# A minibinder against a PadR family transcriptional regulator

The target is a PadR family transcriptional regulator.

Target sequence: MTSSHIAKKQDLPPTAWAVLGLLSFPGERTGYELKKWADSSLRFFYWSPAISQIYAELRRLEELGYASSARSGPEELRTKRRYAITAAGREALAAWAADTAEAGPPVLKHGLLLRIWLGHLSEPERLRTLVVEHLEHTRGHTRGELAAVREAMAHAAGVPEWAFPALALRWAERRHLAELELAEALLEDLAEAARRERARPEGAERQAGGDAPTPG

Starting binder sequence: RPFEKFGYSDEDIVELYRYLDSGNFDEDTTERLKRKLGESTQEELIDFGDYLMFEHFDELMDLVREYRR

All structures and changes in binding described here are computed, not measured.

## The surface around target Tyr32 and Ile51, and its flanks

The first variant, Leu20Val, shortens a side chain in the binder's first helix that rests against target Tyr32. It is predicted to bind worse than the starting design, which remains the template. Val20 still touches Tyr32, but a shorter, β-branched side chain probably covers the ring less well.

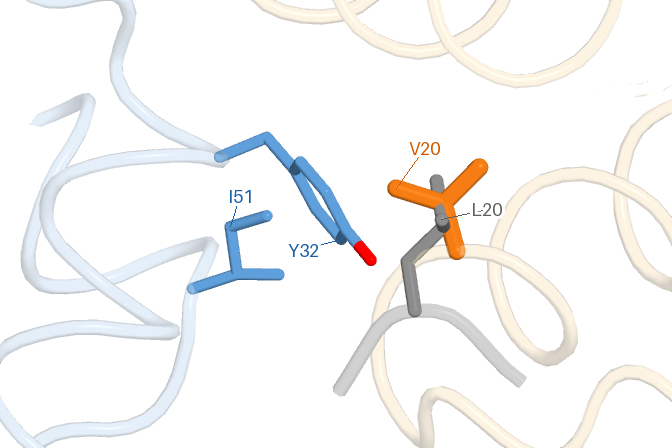
Leu20Val beside target Tyr32 and Ile51, with the old side chain in gray, the new one in orange and target residues in blue. Only one of the repeated predictions is pictured each time, with dashes for its possible hydrogen bonds; the description keeps to bonds found in a majority of the models.

Tyr8Glu/Ile46Phe changes a loop tyrosine that grazes target Arg78 and a third-helix isoleucine that lies against target Tyr32. The pair underperforms in silico. Glu8 makes no lasting contact, while Phe46 stays on Tyr32. The larger ring may fit awkwardly, though either substitution could be responsible.

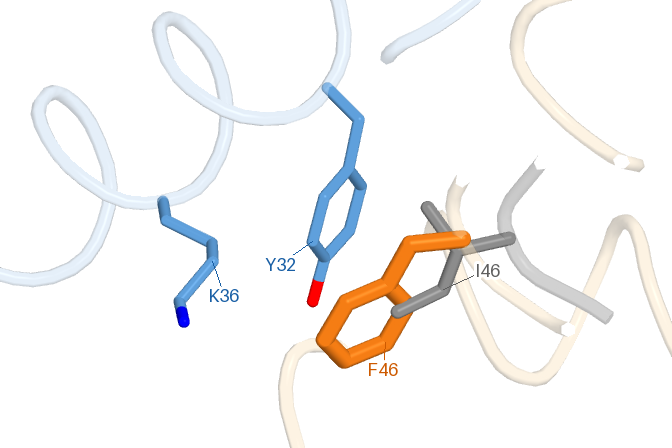
Ile46Phe with target Tyr32 and Lys36.

Phe48Asn/Phe54Trp replaces two rings on the binder's third helix: Phe48 leans on target Arg78, and Phe54 sits among target Tyr55, Arg81 and Tyr83. This variant comes out behind in the prediction. Neither Asn48 nor binder Tyr51 now holds Arg78, and Trp54 exchanges Tyr55 for target Arg59 and Glu62. Uncovering the arginine and adding bulk are both plausible costs.

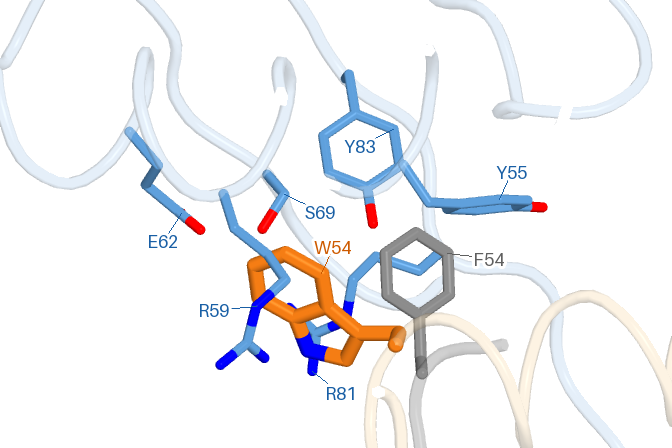
Phe54Trp among target Tyr55, Arg59, Glu62, Ser69, Arg81 and Tyr83.

Asp21Met/Glu39Thr removes two carboxylates. Asp21 lies against target Ile51 and hydrogen-bonds to its backbone, and Glu39 forms a salt bridge with target Arg78. Predicted binding is far worse, and the binder can no longer be placed reliably on the target. Losing two polar anchors at once may explain this, but their shares cannot be separated.

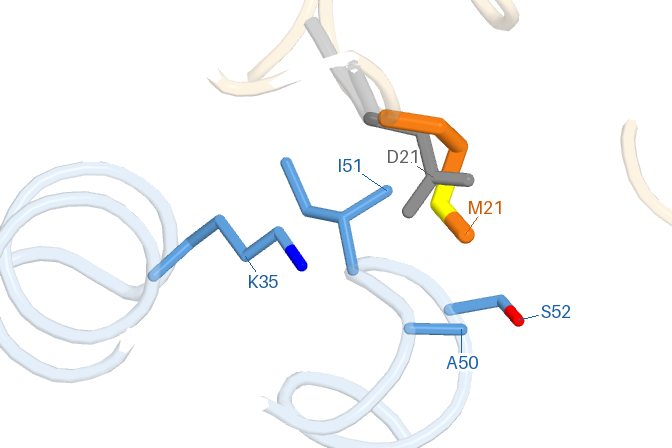
Asp21Met, with the variant laid onto the template's pose, near target Lys35, Ala50, Ile51 and Ser52.

In Leu20Met/Glu43Lys, the leucine on target Tyr32 gives way to a longer side chain, and the glutamate paired with target Lys80 has its charge reversed. The prediction puts it about level with the template, so neither substitution is kept. Met20 reaches target Ile51 as well as Tyr32, Lys43 sits near the like-charged Lys80, and binder Asp58 gains a salt bridge to target Arg59. Gains and losses may cancel, or all may be small.

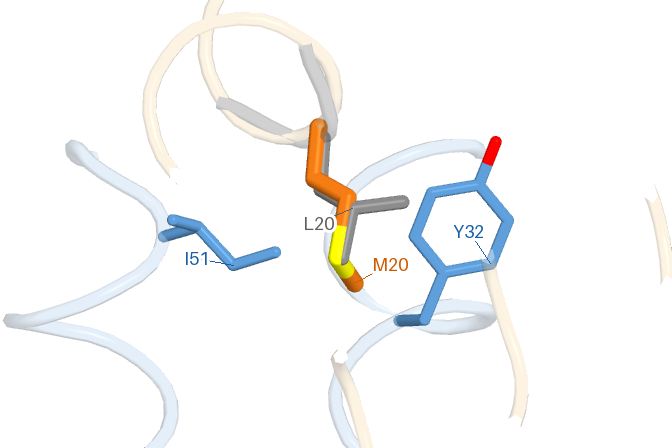
Leu20Met with target Tyr32 and Ile51.

Asp21Ser changes only the aspartate that bonds to the backbone of target Ile51. It underperforms in silico. Ser21 merely brushes Ile51, and the neighbors loosen too: binder Tyr17 loses its packing against target Ser52, and binder Leu20 against target Tyr32. The aspartate therefore seems to seat this whole stretch of helix, which would also fit the result for Asp21Met/Glu39Thr.

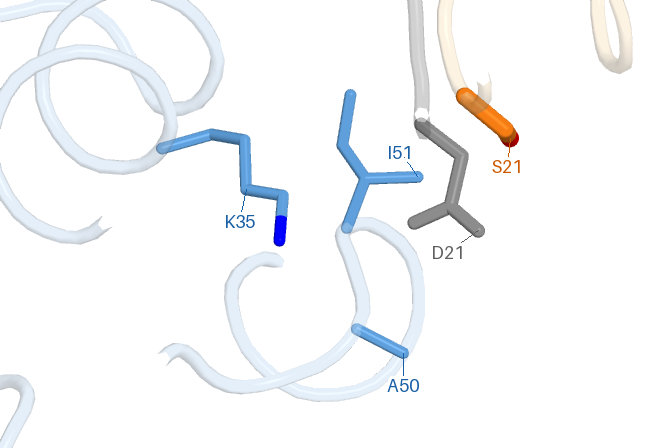
Asp21Ser beside target Lys35, Ala50 and Ile51.

Tyr17Arg/Leu20Lys puts two positive charges on the first helix. In the template, Tyr17 covers target Ile51 and Ser52, hydrogen-bonding to the serine, and Leu20 meets target Tyr32. The variant comes out far behind in the prediction, with no trustworthy bound arrangement. Charged groups are probably poor partners for this largely nonpolar patch, especially with target Lys35 and Lys36 nearby.

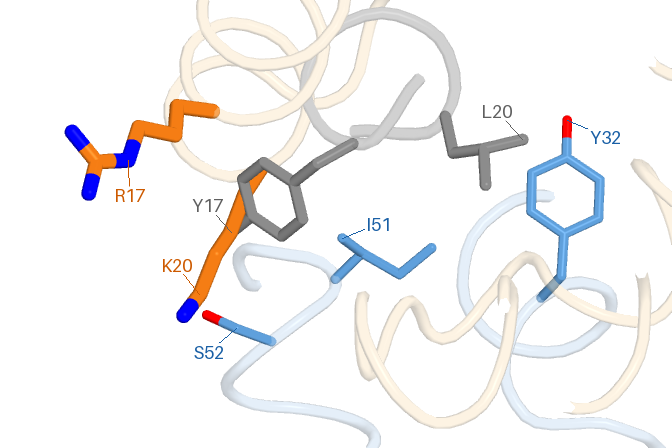
Tyr17Arg/Leu20Lys, laid onto the template's pose, with target Tyr32, Ile51 and Ser52.

Ile46Glu/Asp50Leu alters the isoleucine on target Tyr32 and an aspartate that hydrogen-bonds to target Tyr55 and the backbone of target Arg81. It is predicted to bind far worse, and its position on the target is too uncertain to read contacts from. Leucine cannot make the aspartate's hydrogen bonds, and glutamate brings charge to a nonpolar contact; either could undo the fit.

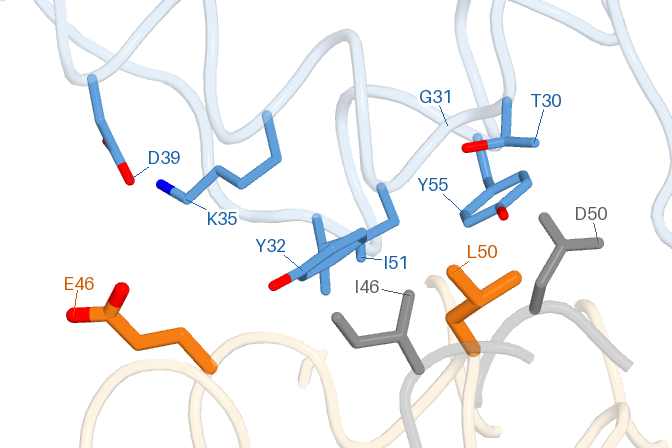
Ile46Glu/Asp50Leu with target Thr30, Gly31, Tyr32, Lys35, Asp39, Ile51 and Tyr55.

## The basic edge at target Arg78 and Lys80

Phe48Glu places an acid where a ring lies along target Arg78. The variant underperforms the template in silico. Glu48 does form a salt bridge with Arg78, and binder Asp58 pairs with target Arg59, but binder Glu39 loses its own bridge to Arg78. The arginine apparently just changes partners while giving up its aromatic cover.

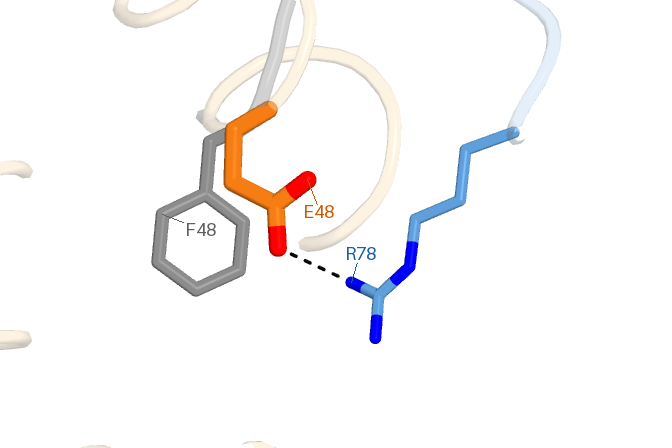
Phe48Glu next to target Arg78.

Glu43Asp shortens the acid that pairs with target Lys80. Predicted binding is essentially unchanged, and the template stays. Asp43 has no steady partner, and binder Tyr51 slips off target Arg78. Together with the lysine tried earlier at binder position 43, this suggests that the salt bridge contributes little, as is common for exposed ion pairs.

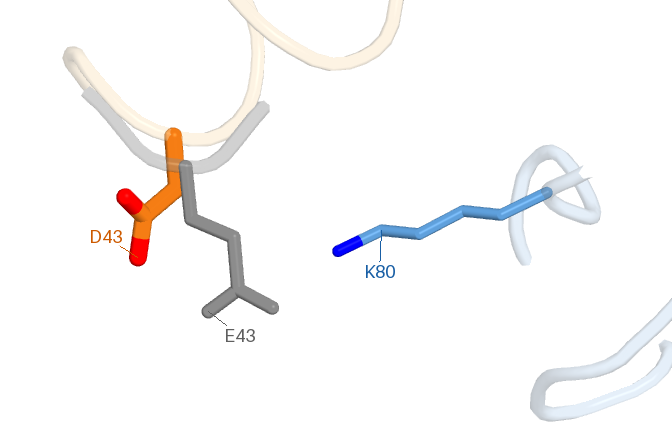
Glu43Asp with target Lys80.

## The target helices bearing Tyr32 and Tyr55

Leu20Met/Met53Leu swaps residue types between two binder helices, where Leu20 touches target Tyr32 and Met53 lies on target Ile51 and Tyr55, its backbone bonded to target Arg59. The variant outperforms in silico and becomes the template. Met20 again spans Tyr32 and Ile51, while Leu53 keeps the nonpolar contacts without the backbone bond. Snugger packing around Ile51 is a reasonable explanation, although neither substitution is tested alone.

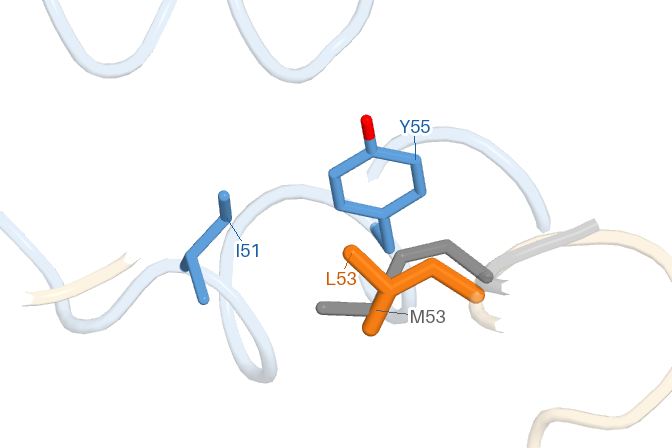
Met53Leu against target Ile51 and Tyr55.

Phe25Gln replaces a binder loop ring that rests on target Tyr32 with an amide. It comes out ahead in the prediction and is carried forward. Gln25 hydrogen-bonds to Tyr32, and binder Ser22 gains a backbone hydrogen bond with target Lys36. With binder Met20 and Ile46 already supplying nonpolar contact to the tyrosine, a polar partner may be more useful from this loop.

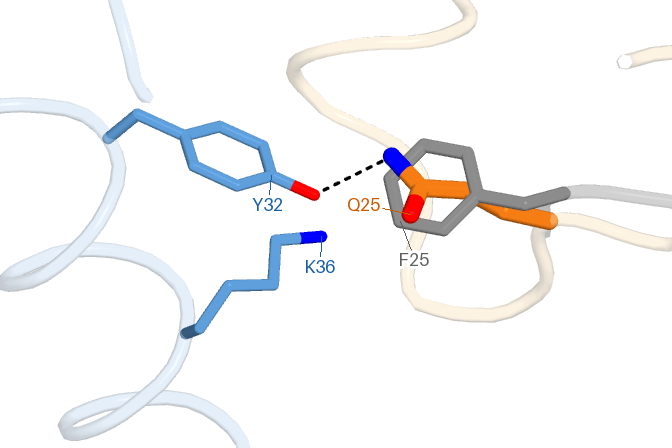
Phe25Gln with target Tyr32 and Lys36.

## From target Arg59 across to Arg78 and Arg81

Phe48Tyr/Phe57Lys adds a hydroxyl to the ring on target Arg78 and replaces the ring that spans target Ser52, Tyr55 and Arg59. The pair is predicted to bind worse. Tyr48 keeps its contact, whereas Lys57 leaves Ser52 and Tyr55 and lies by target Ala56 and Arg59. Lost packing and repulsion from Arg59 make the lysine the likelier cause, though the tyrosine cannot be cleared.

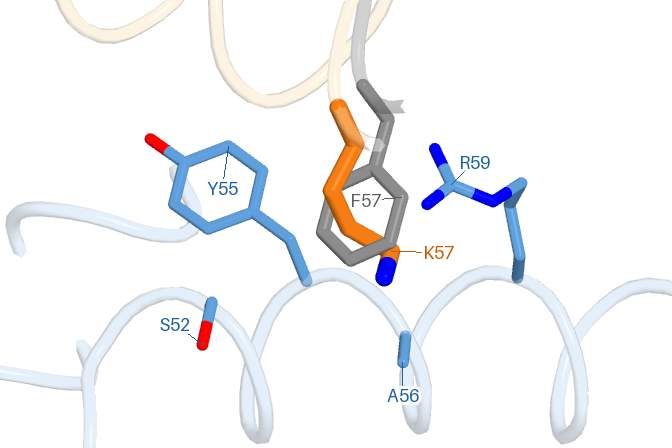
Phe57Lys among target Ser52, Tyr55, Ala56 and Arg59.

Glu39Asp trims the loop acid that pairs with target Arg78. The prediction hardly moves, and the template keeps its glutamate. Asp39 preserves the salt bridge, so either length seems to serve. Binder Phe6 now touches target Leu77, and binder Tyr51 touches target Glu76 and Leu77, without evident benefit.

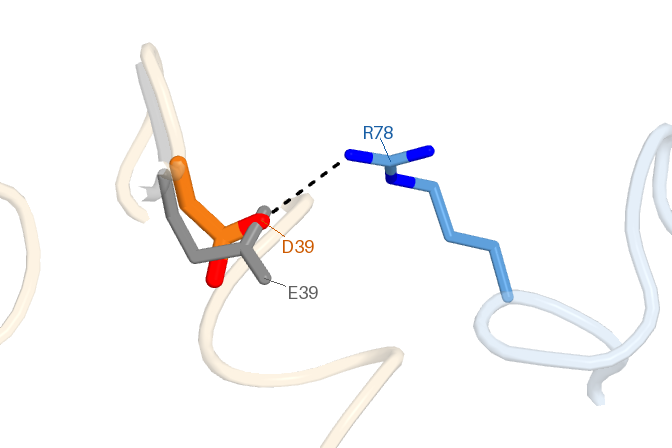
Glu39Asp beside target Arg78.

Phe54Asp puts a small acid in place of a ring that, in the current template, contacts only target Arg81. This variant is predicted to bind better and becomes the template. Asp54 fits against target Tyr55 and Arg81 and hydrogen-bonds to target Tyr83. Binder Glu55 and Asp58 also gain salt bridges, to target Arg81 and Arg59 respectively. A site lined with arginines and tyrosine hydroxyls probably prefers a compact carboxylate to aromatic bulk, in keeping with the earlier tryptophan variant.

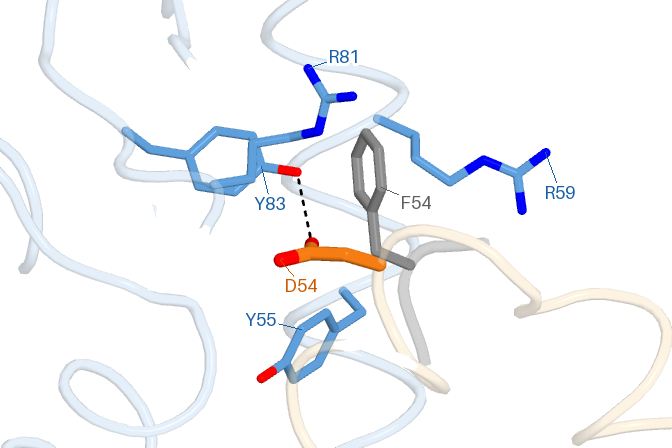
Phe54Asp among target Tyr55, Arg59, Arg81 and Tyr83.

## The binder's periphery

Arg1Met changes the binder's first residue, which has no stable contact with the target. It ties with the template in silico and is not kept. Met1 likewise finds no partner. The backbone bond between binder Ser22 and target Lys36 disappears, for no reason the contacts reveal.

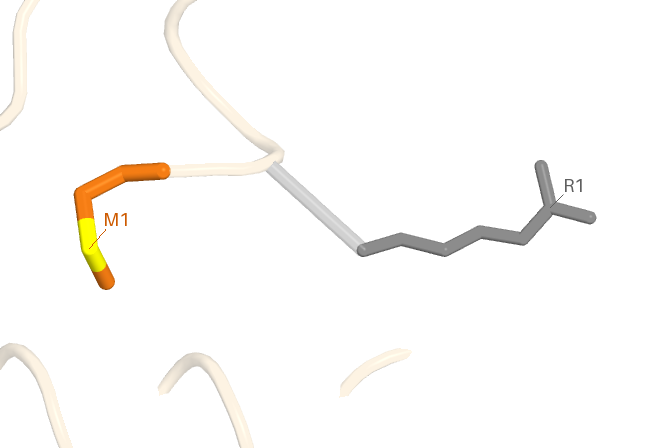
Arg1Met, with the old binder laid onto the new pose and no target residue close enough to draw.

Ser40Asp adds an acid at a binder loop position that does not engage the target. Predicted binding stays about the same, and the serine is retained. Asp40 makes no persistent contact either, suggesting that extra negative charge does little without a partner in reach.

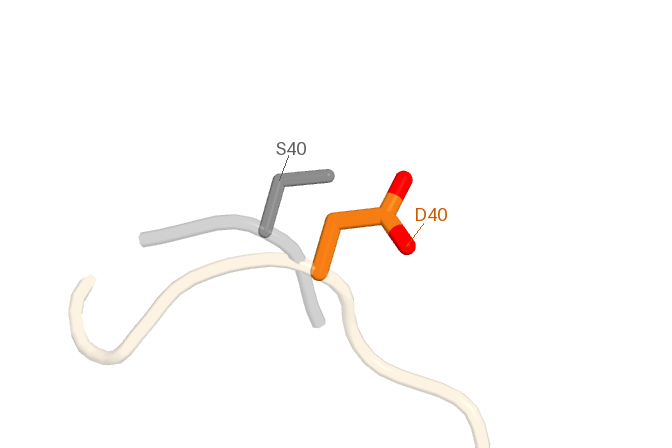
Ser40Asp, with no target residue near enough to be shown.

## The interface as a whole

The best design is Leu20Met/Phe25Gln/Met53Leu/Phe54Asp. It comes out far ahead of the starting binder in the prediction, and its interface is modelled with confidence.

Final binder sequence: RPFEKFGYSDEDIVELYRYMDSGNQDEDTTERLKRKLGESTQEELIDFGDYLLDEHFDELMDLVREYRR

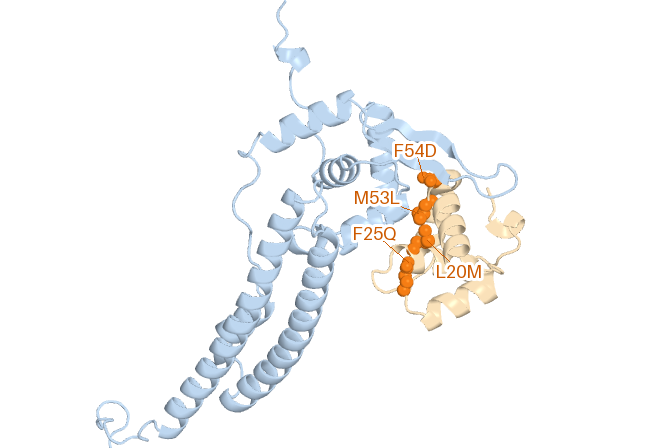
The whole final complex, with the target in pale blue, the binder in pale orange and side chains that differ from the start as orange spheres.

The predictions favor a binder that covers target Tyr32, Ile51, Ser52 and Tyr55 with nonpolar and aromatic side chains, here Tyr17, Met20, Ile46, Leu53 and Phe57. Among these they favor well-placed hydrogen-bonding groups: binder Asp21 to the backbone of target Ile51, Gln25 to target Tyr32, Asp54 to target Tyr83 and, on less direct evidence, Asp50 to target Tyr55.

Around that center, acids at binder positions 39, 47, 55 and 58 meet the target's arginines and lysines in the model, while position 43 appears tolerant. A positive target residue does not always call for another acid, however: against target Arg78, the predictions prefer phenylalanine to glutamate at binder position 48.

They disfavor shrinking binder position 20 to valine or giving up Asp21. Judging from paired substitutions only, they also argue against charges at binder positions 17, 20, 46 and 57, larger rings at 46 and 54, and a nonpolar residue at 50.